The target was a DUF4279 domain-containing protein from Bacillales.

Target sequence: MSMATYIGLNFAVKLNEYYTEDEVEIGYVFSNEENRNVVKQKHFTTPYIYEVSEKGHPIWQMNEFQKIHSPHNYEKSKKTFLYLCHLLKELIPQGDYCEIYICWLGEEDEERENELKINLNNLQIETIDIYEKRLIRIEN

Starting antibody Fv, with heavy and light chains each numbered sequentially: VH: EVQLVQSGAEVKKPGASVKVSCKASGYTSTDNYAHWVRQAPGQGLEWIGGIVASLGIAIYRRKFQGRVTMTADTSTSTVYMELSSLRSEDTAVYYCARKKNAQIKYWGQGTLVTVSS VL: DVQVTQSPSSLSASVGDRVTITCRSSQSVNDPDDSRFLSWYLHKPGKAPQLLIYEASNRASGVPDRFSGSGSGTDFTLTISSLQPEDFATYYCMQRVLGRRTFGQGTKVEIK

Modelled complex:
Amino acid sequence: MSMATYIGLNFAVKLNEYYTEDEVEIGYVFSNEENRNVVKQKHFTTPYIYEVSEKGHPIWQMNEFQKIHSPHNYEKSKKTFLYLCHLLKELIPQGDYCEIYICWLGEEDEERENELKINLNNLQIETIDIYEKRLIRIEN
Amino acid sequence: EVQLVQSGAEVKKPGASVKVSCKASGYTSTDNYAHWVRQAPGQGLEWIGGIVASLGIAIYRRKFQGRVTMTADTSTSTVYMELSSLRSEDTAVYYCARKKNAQIKYWGQGTLVTVSS
Amino acid sequence: DVQVTQSPSSLSASVGDRVTITCRSSQSVNDPDDSRFLSWYLHKPGKAPQLLIYEASNRASGVPDRFSGSGSGTDFTLTISSLQPEDFATYYCMQRVLGRRTFGQGTKVEIK
Repeated sequence: MSMATYIGLNFAVKLNEYYTEDEVEIGYVFSNEENRNVVKQKHFTTPYIYEVSEKGHPIWQMNEFQKIHSPHNYEKSKKTFLYLCHLLKELIPQGDYCEIYICWLGEEDEERENELKINLNNLQIETIDIYEKRLIRIEN
Repeated sequence: EVQLVQSGAEVKKPGASVKVSCKASGYTSTDNYAHWVRQAPGQGLEWIGGIVASLGIAIYRRKFQGRVTMTADTSTSTVYMELSSLRSEDTAVYYCARKKNAQIKYWGQGTLVTVSS
Repeated sequence: DVQVTQSPSSLSASVGDRVTITCRSSQSVNDPDDSRFLSWYLHKPGKAPQLLIYEASNRASGVPDRFSGSGSGTDFTLTISSLQPEDFATYYCMQRVLGRRTFGQGTKVEIK
């Protein structure tokens, strides 16, 4: 069973194999079309659904539990998240947004636990907790 | 007015390292992204990489991966590029540049690095 | 890496001529509008590069209206409608892709 990092965009992107050496990439990793359609219908307002491929440590460990109990993993996940934010700031038009949702494959239709809003122009890293079933809206 | 001032010219031997500094003056955003671009004699502009100064994360062009390190000191509004294992083909003028919004707009004066035996 | 190719590599023209420079990237990266990711720069010997056009068609502040840009997808064009003596320079297009930048090889414009 795999944990997917879903990303929703307001525009389509062409998936490019030339970025396989990047710390993060946008593409398809574990999900099939049916999984992505469930996320689209259940959780997102954005119409184009992809996944984030994390070459480093996955971002879902960037939370207070990991910060206390596995700070090494927390710092790695934080680094991955910062690379993602950098790429999103380059990709997402000013005034637009994207959505992130992390869950186990097969659990896409379960109720989300809560929501978080992040502004790429005012990142407050120390207040950001990332964990499964949290709907994250990232604005530029 | 935003100005970028780079450190002075350097002469290095093959195998050495060089570290070029670039200090910004004027208003600087915490999300200020700095780029490094070089031009070898008779050649065009070549992007080396970029760093988000406030976050200390960098993305490098693949051909420089492993030889280049970019760092920032936000307290002095200064970014650095260090290039190691220098070769004669690294002889170039090295520019720092910073963006306004999404566009690279501000450029330093350039730093000549000469690699000769 | 994305490849960006300019044409021609150099040209000679007279003052008053219309000059056209083209830029082609090896792939389109974003949909629906890759124009957001294409810019044009001017570079003179001994000077830092200067931004001319951003997002394929927008003139940067202080750039004369004789400079215009157009194009989308993988094909872009810079036009100088009436070449002036101060336009002697090398022109570069640059494409940005997810935080990376790729310059074209440059087009040297020489005044006859």

All structures and binding effects described here came from computation, not measurement.

The first design combined heavy Asp31→Gly, heavy Ile59→Phe and light Asp31→Thr, and was predicted to be strongly deleterious relative to the starting antibody. Heavy Asp31 had formed a salt bridge with target Lys89, heavy Ile59 had rested against target Tyr83 and His86, and light Asp31 had grazed target Ala12. The variant could not be placed reliably, leaving its contacts unknown.

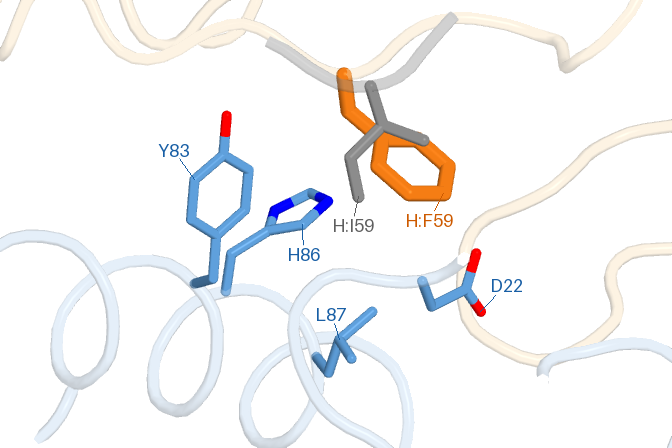
Heavy Ile59→Phe is overlaid on the earlier pose, with the old side chain gray, the new one orange, and target residues, including Tyr83 and His86, blue. The close-ups each come from a single predicted structure, whose polar contacts are dashed; only those that persist from model to model count as bonds in the text.

Heavy Ile57→Trp, heavy Ala58→Phe and light Gln27→Val were also predicted to be strongly deleterious together. Originally, heavy Ile57 lay against target Leu82, Tyr83 and His86, while hydrogen bonds joined the heavy Ala58 backbone to target Tyr83 and light Gln27 to target Asn16. Two added aromatic groups may have crowded the target helix, but no dependable structure emerged.

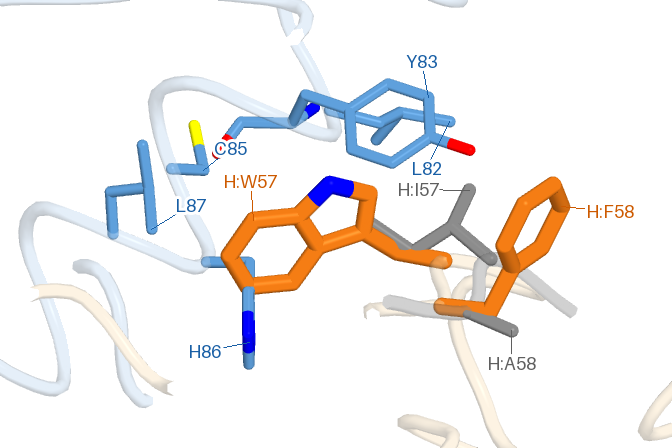
Heavy Ile57→Trp and Ala58→Phe are overlaid beside target Leu82, Tyr83 and His86.

Alone, light Asp31→Tyr had a strongly deleterious predicted effect and left the binding mode unresolved. The aspartate's marginal contact with target Ala12 did not explain this sensitivity.

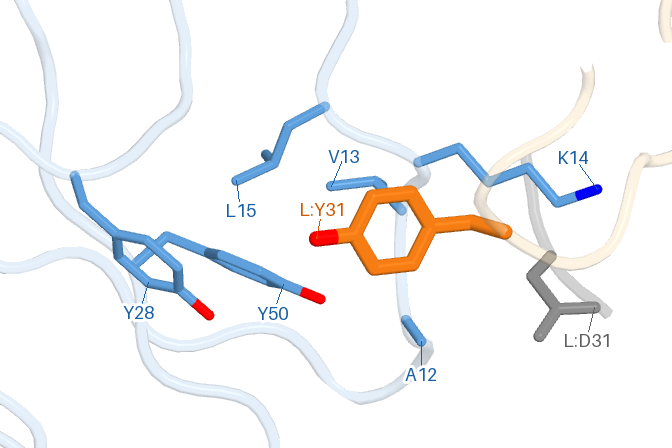
Light Asp31→Tyr is overlaid near target Ala12, Val13 and Lys14.

For heavy Leu55→Asn, heavy Lys99→Arg and light Arg100→Leu, the prediction was again strongly deleterious, with no reliable complex. Heavy Leu55 had brushed target Leu82 and Leu123, while heavy Lys99 and light Arg100 had formed salt bridges with target Glu90 and Asp22, respectively. Leucine cannot preserve the latter bridge, which may have contributed.

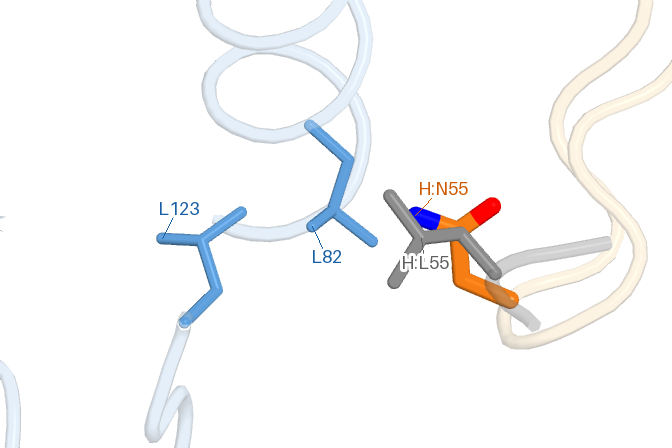
Heavy Leu55→Asn is overlaid near target Leu82 and Leu123.

Combining heavy Asp31→Ser, heavy Ala58→Gly and light Arg36→Gln was predicted to be highly deleterious. These substitutions removed the charge facing target Lys89, possibly loosened the backbone bonded to target Tyr83, and shortened a side chain that lay against target Pro93. The new contacts could not be established.

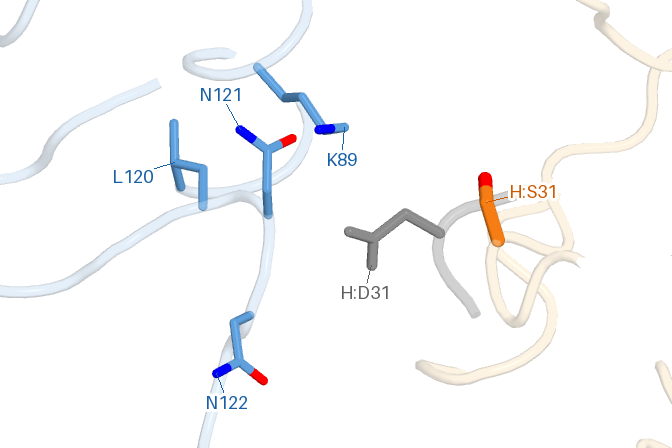
Heavy Asp31→Ser is overlaid near target Lys89 and Asn121.

A design carrying heavy Tyr33→Ala, heavy Leu55→Ala and light Arg36→Tyr was likewise predicted to be strongly deleterious, and its placement was uncertain. Heavy Tyr33 had hydrogen-bonded to target His86 and packed against both it and Glu90. Losing that ring was a plausible cause, as was replacing the arginine beside target Pro93.

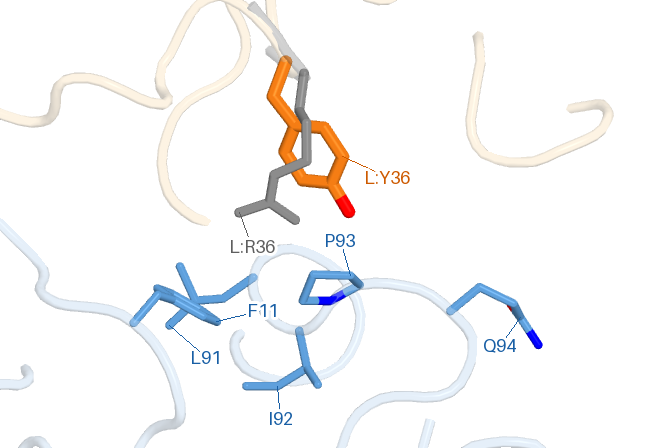
Light Arg36→Tyr is overlaid near target Leu91, Pro93 and Gln94.

The single substitution heavy Asp31→Ile was predicted to be strongly deleterious and gave no trustworthy pose. Like glycine and serine, isoleucine cannot form a salt bridge with target Lys89, suggesting that the starting antibody depended on an acidic residue here.

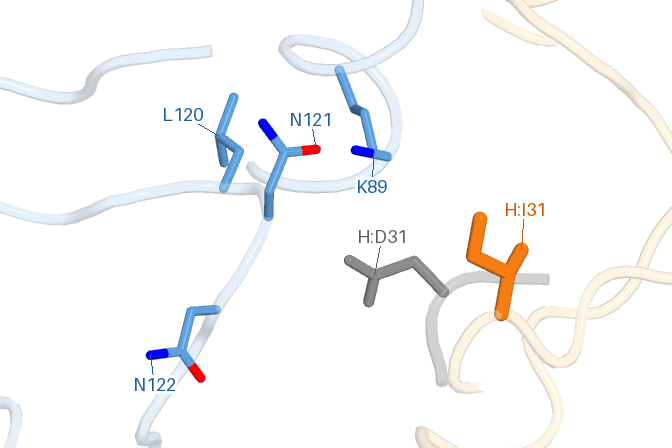
Heavy Asp31→Ile is overlaid near target Lys89 and Leu120.

Heavy Leu55→Ala alone was predicted to be strongly beneficial, and this design replaced the starting antibody as the current lead. Leucine had only brushed the target, and alanine made no persistent contact. Elsewhere, light Val2 and Arg100 gained packing against target Tyr19. Heavy Asp31 lost its salt bridge, and target His86 lost its hydrogen bond to heavy Tyr33 and its packing with heavy Ile57. These changes did not readily explain so large a gain. The result did suggest that the earlier combination containing this substitution had suffered from one or both of its other changes.

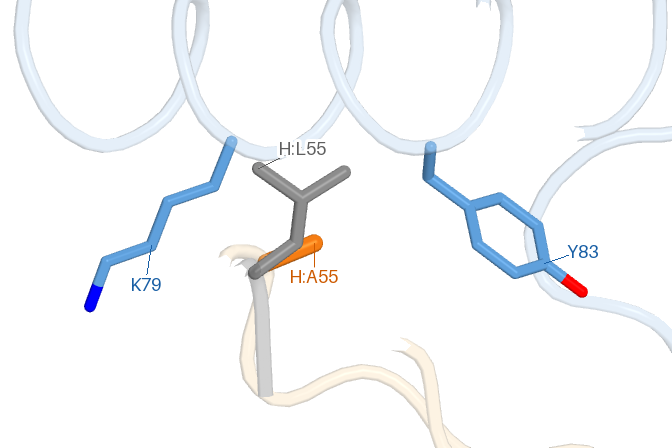
Heavy Leu55→Ala is overlaid near target Lys79 and Tyr83.

On that background, heavy Ala55→Leu, heavy Ala102→Val and light Val29→Phe were jointly predicted to be beneficial and were carried forward. Neither alanine had made a lasting contact, whereas heavy Leu55 now met target Leu82 and Tyr83, and heavy Val102 met target Glu90. Light Phe29 kept the main-chain hydrogen bond to target Lys14 and reached target Leu91, although light Val2 lost its packing. Greater burial of nonpolar surface probably helped, but no single substitution could be credited.

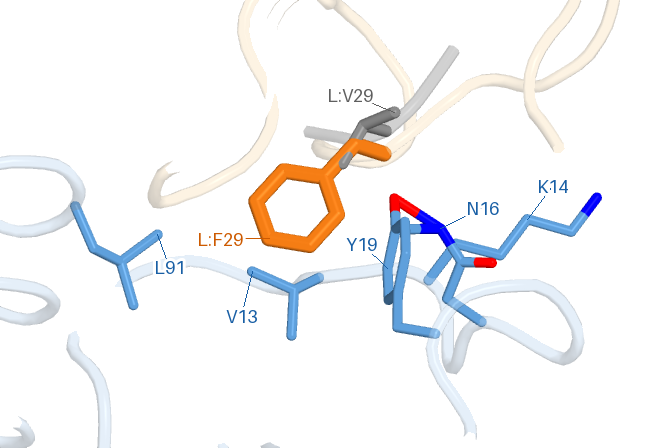
Light Val29→Phe is shown with target Val13, Lys14 and Leu91.

The next design introduced heavy Ile57→Val, heavy Lys99→Asn and light Asn30→Leu; it was predicted to be beneficial and became the current lead. Heavy residue 57 moved from target Glu23, Lys79 and Tyr83 to Leu82, Tyr83 and His86. Light Leu30 packed against target Phe11, which asparagine had only skimmed. Heavy Asn99 gave up the salt bridge to target Glu90, while heavy Tyr33 gained packing there. Target Tyr83 exchanged heavy Val52 and Leu55 for heavy Ile59, and heavy Leu55 reached target His86. A better hydrophobic fit may have outweighed the lost charge pair.

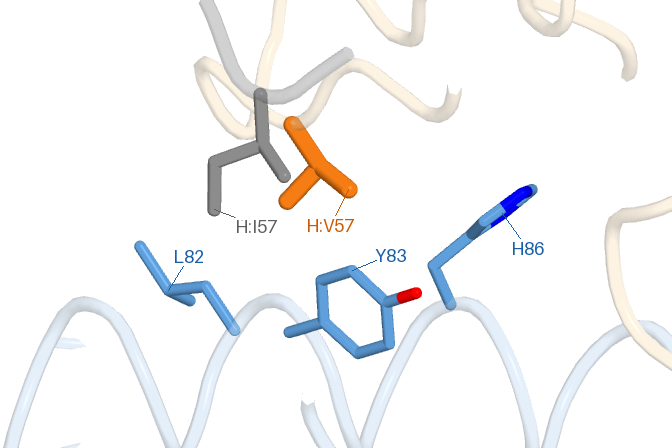
Heavy Ile57→Val is overlaid beside target Leu82, Tyr83 and His86.

Light Ser28→Asp was predicted to be deleterious. It turned a glancing contact with target Lys14 into a salt bridge, but heavy Tyr33, Leu55 and Val57 lost packing against target Glu90, His86 and Leu82, respectively. Heavy Val52 and Leu55 returned to target Tyr83, and light Leu30 reached target Val13. The new interactions apparently did not compensate for the losses.

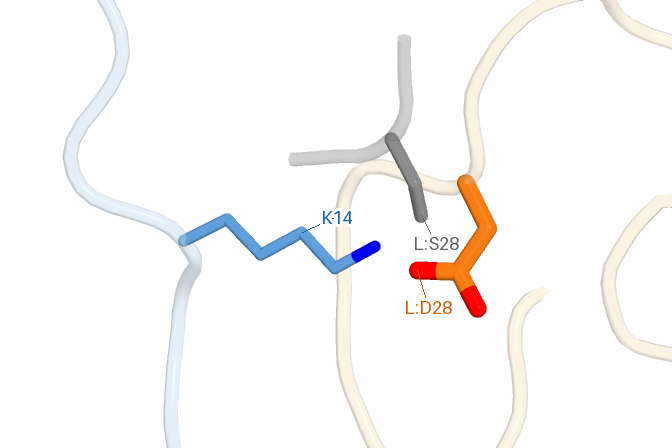
Light Ser28→Asp is shown with target Lys14.

Heavy Tyr33→Glu, light Leu30→Asn and light Arg100→Lys together had a deleterious predicted effect. Heavy Glu33 hydrogen-bonded to target His86 but replaced aromatic packing with a negative charge near target Glu90, a likely source of repulsion. Light residue 30 traded packing against target Phe11 for a hydrogen bond to target Tyr48, while light Lys100 preserved the bridge to target Asp22. The antibody also shifted, with heavy Val57 leaving target Leu82 and His86.

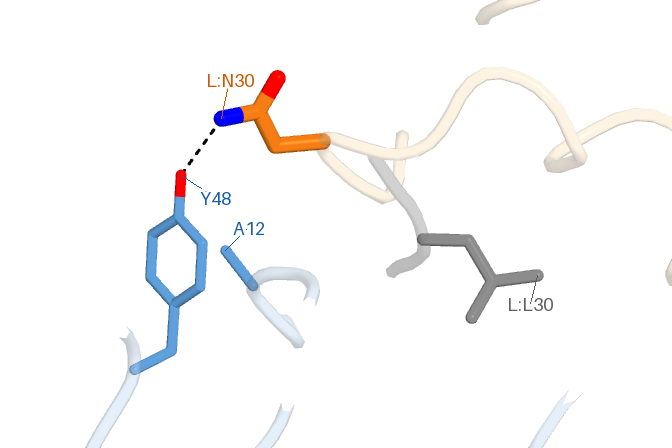
Light Leu30→Asn is overlaid near target Ala12 and Tyr48.

With heavy Tyr33→Phe, heavy Ile59→Met and light Asp31→Gln, the predicted effect was again deleterious. Heavy Phe33 retained contact with target His86 but not Glu90, and heavy Met59 remained against target Tyr83. Light Gln31 kept its backbone hydrogen bond and packing with target Ala12 but lost target Lys14. Heavy Leu55 and Val57 also left target His86. Reduced packing may have outweighed a new hydrogen bond from the light Gly99 backbone to target Glu90.

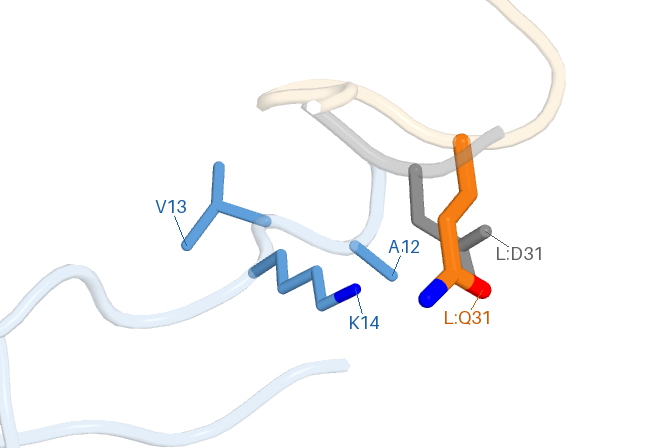
Light Asp31→Gln is shown with target Ala12, Val13 and Lys14.

The combination of heavy Asn101→Ile, light Gln27→Tyr and light Phe29→Asp was predicted to be deleterious. Heavy residue 101 still only grazed target Gln94, and light Tyr27 added target Lys14 to the existing contact with target Tyr18. Light Asp29, however, lost both the packing against target Val13 and Leu91 and the main-chain bond to target Lys14. A carboxylate probably suited this nonpolar patch poorly, although it was not tested alone.

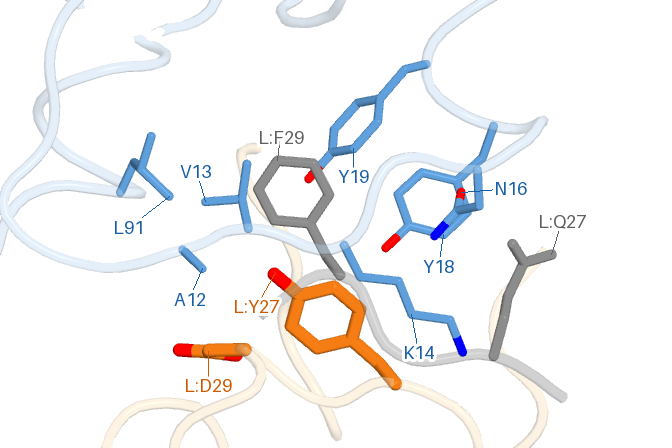
Light Gln27→Tyr and Phe29→Asp are shown with target Val13, Lys14, Tyr18 and Leu91.

The best design overall differed from the start by heavy Ile57→Val, Lys99→Asn and Ala102→Val, and light Val29→Phe and Asn30→Leu. Together these were predicted to be strongly beneficial, and the interface was modelled with confidence.

Its sequence was: VH: EVQLVQSGAEVKKPGASVKVSCKASGYTSTDNYAHWVRQAPGQGLEWIGGIVASLGVAIYRRKFQGRVTMTADTSTSTVYMELSSLRSEDTAVYYCARNKNVQIKYWGQGTLVTVSS VL: DVQVTQSPSSLSASVGDRVTITCRSSQSFLDPDDSRFLSWYLHKPGKAPQLLIYEASNRASGVPDRFSGSGSGTDFTLTISSLQPEDFATYYCMQRVLGRRTFGQGTKVEIK

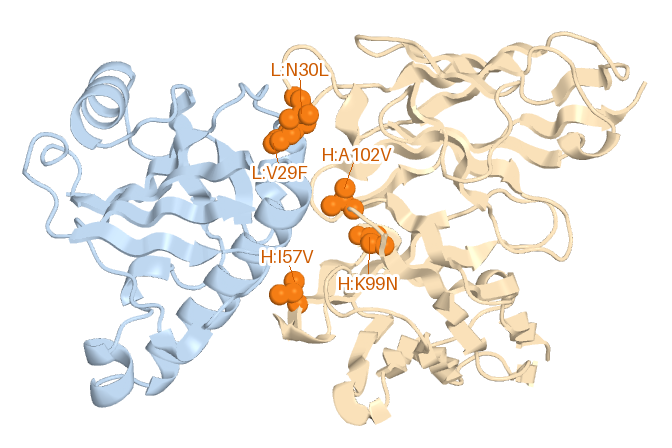
The whole complex shows the target in pale blue and the antibody in pale orange, with side chains that differ from the start as orange spheres.

Overall, the predictions favored nonpolar coverage of two target patches. The helix bearing Leu82, Tyr83 and His86 accepted an aromatic ring at heavy Tyr33 and aliphatic side chains at heavy Val52, Leu55, Val57 and Ile59, although alanine also served at heavy 55. Target Phe11, Val13, Leu87 and Leu91 suited light Phe29, Leu30 and Leu98, supported by backbone hydrogen bonds from light residues 29, 31 and 32 to target Ala12 and Lys14. Arginines completed the modelled interface: light Arg96 and Arg101 paired with target Glu90, light Arg100 and heavy Arg62 paired with target Asp22, and light Arg36 engaged target Pro93 and the Leu91 backbone.

The predictions also favored keeping aspartate at position 31 of both chains and avoiding it at light 28, despite the extra salt bridge. Less directly, the combined substitutions argued against acidic residues at heavy 33 or light 29, and against paired bulky aromatics at heavy 57 and 58.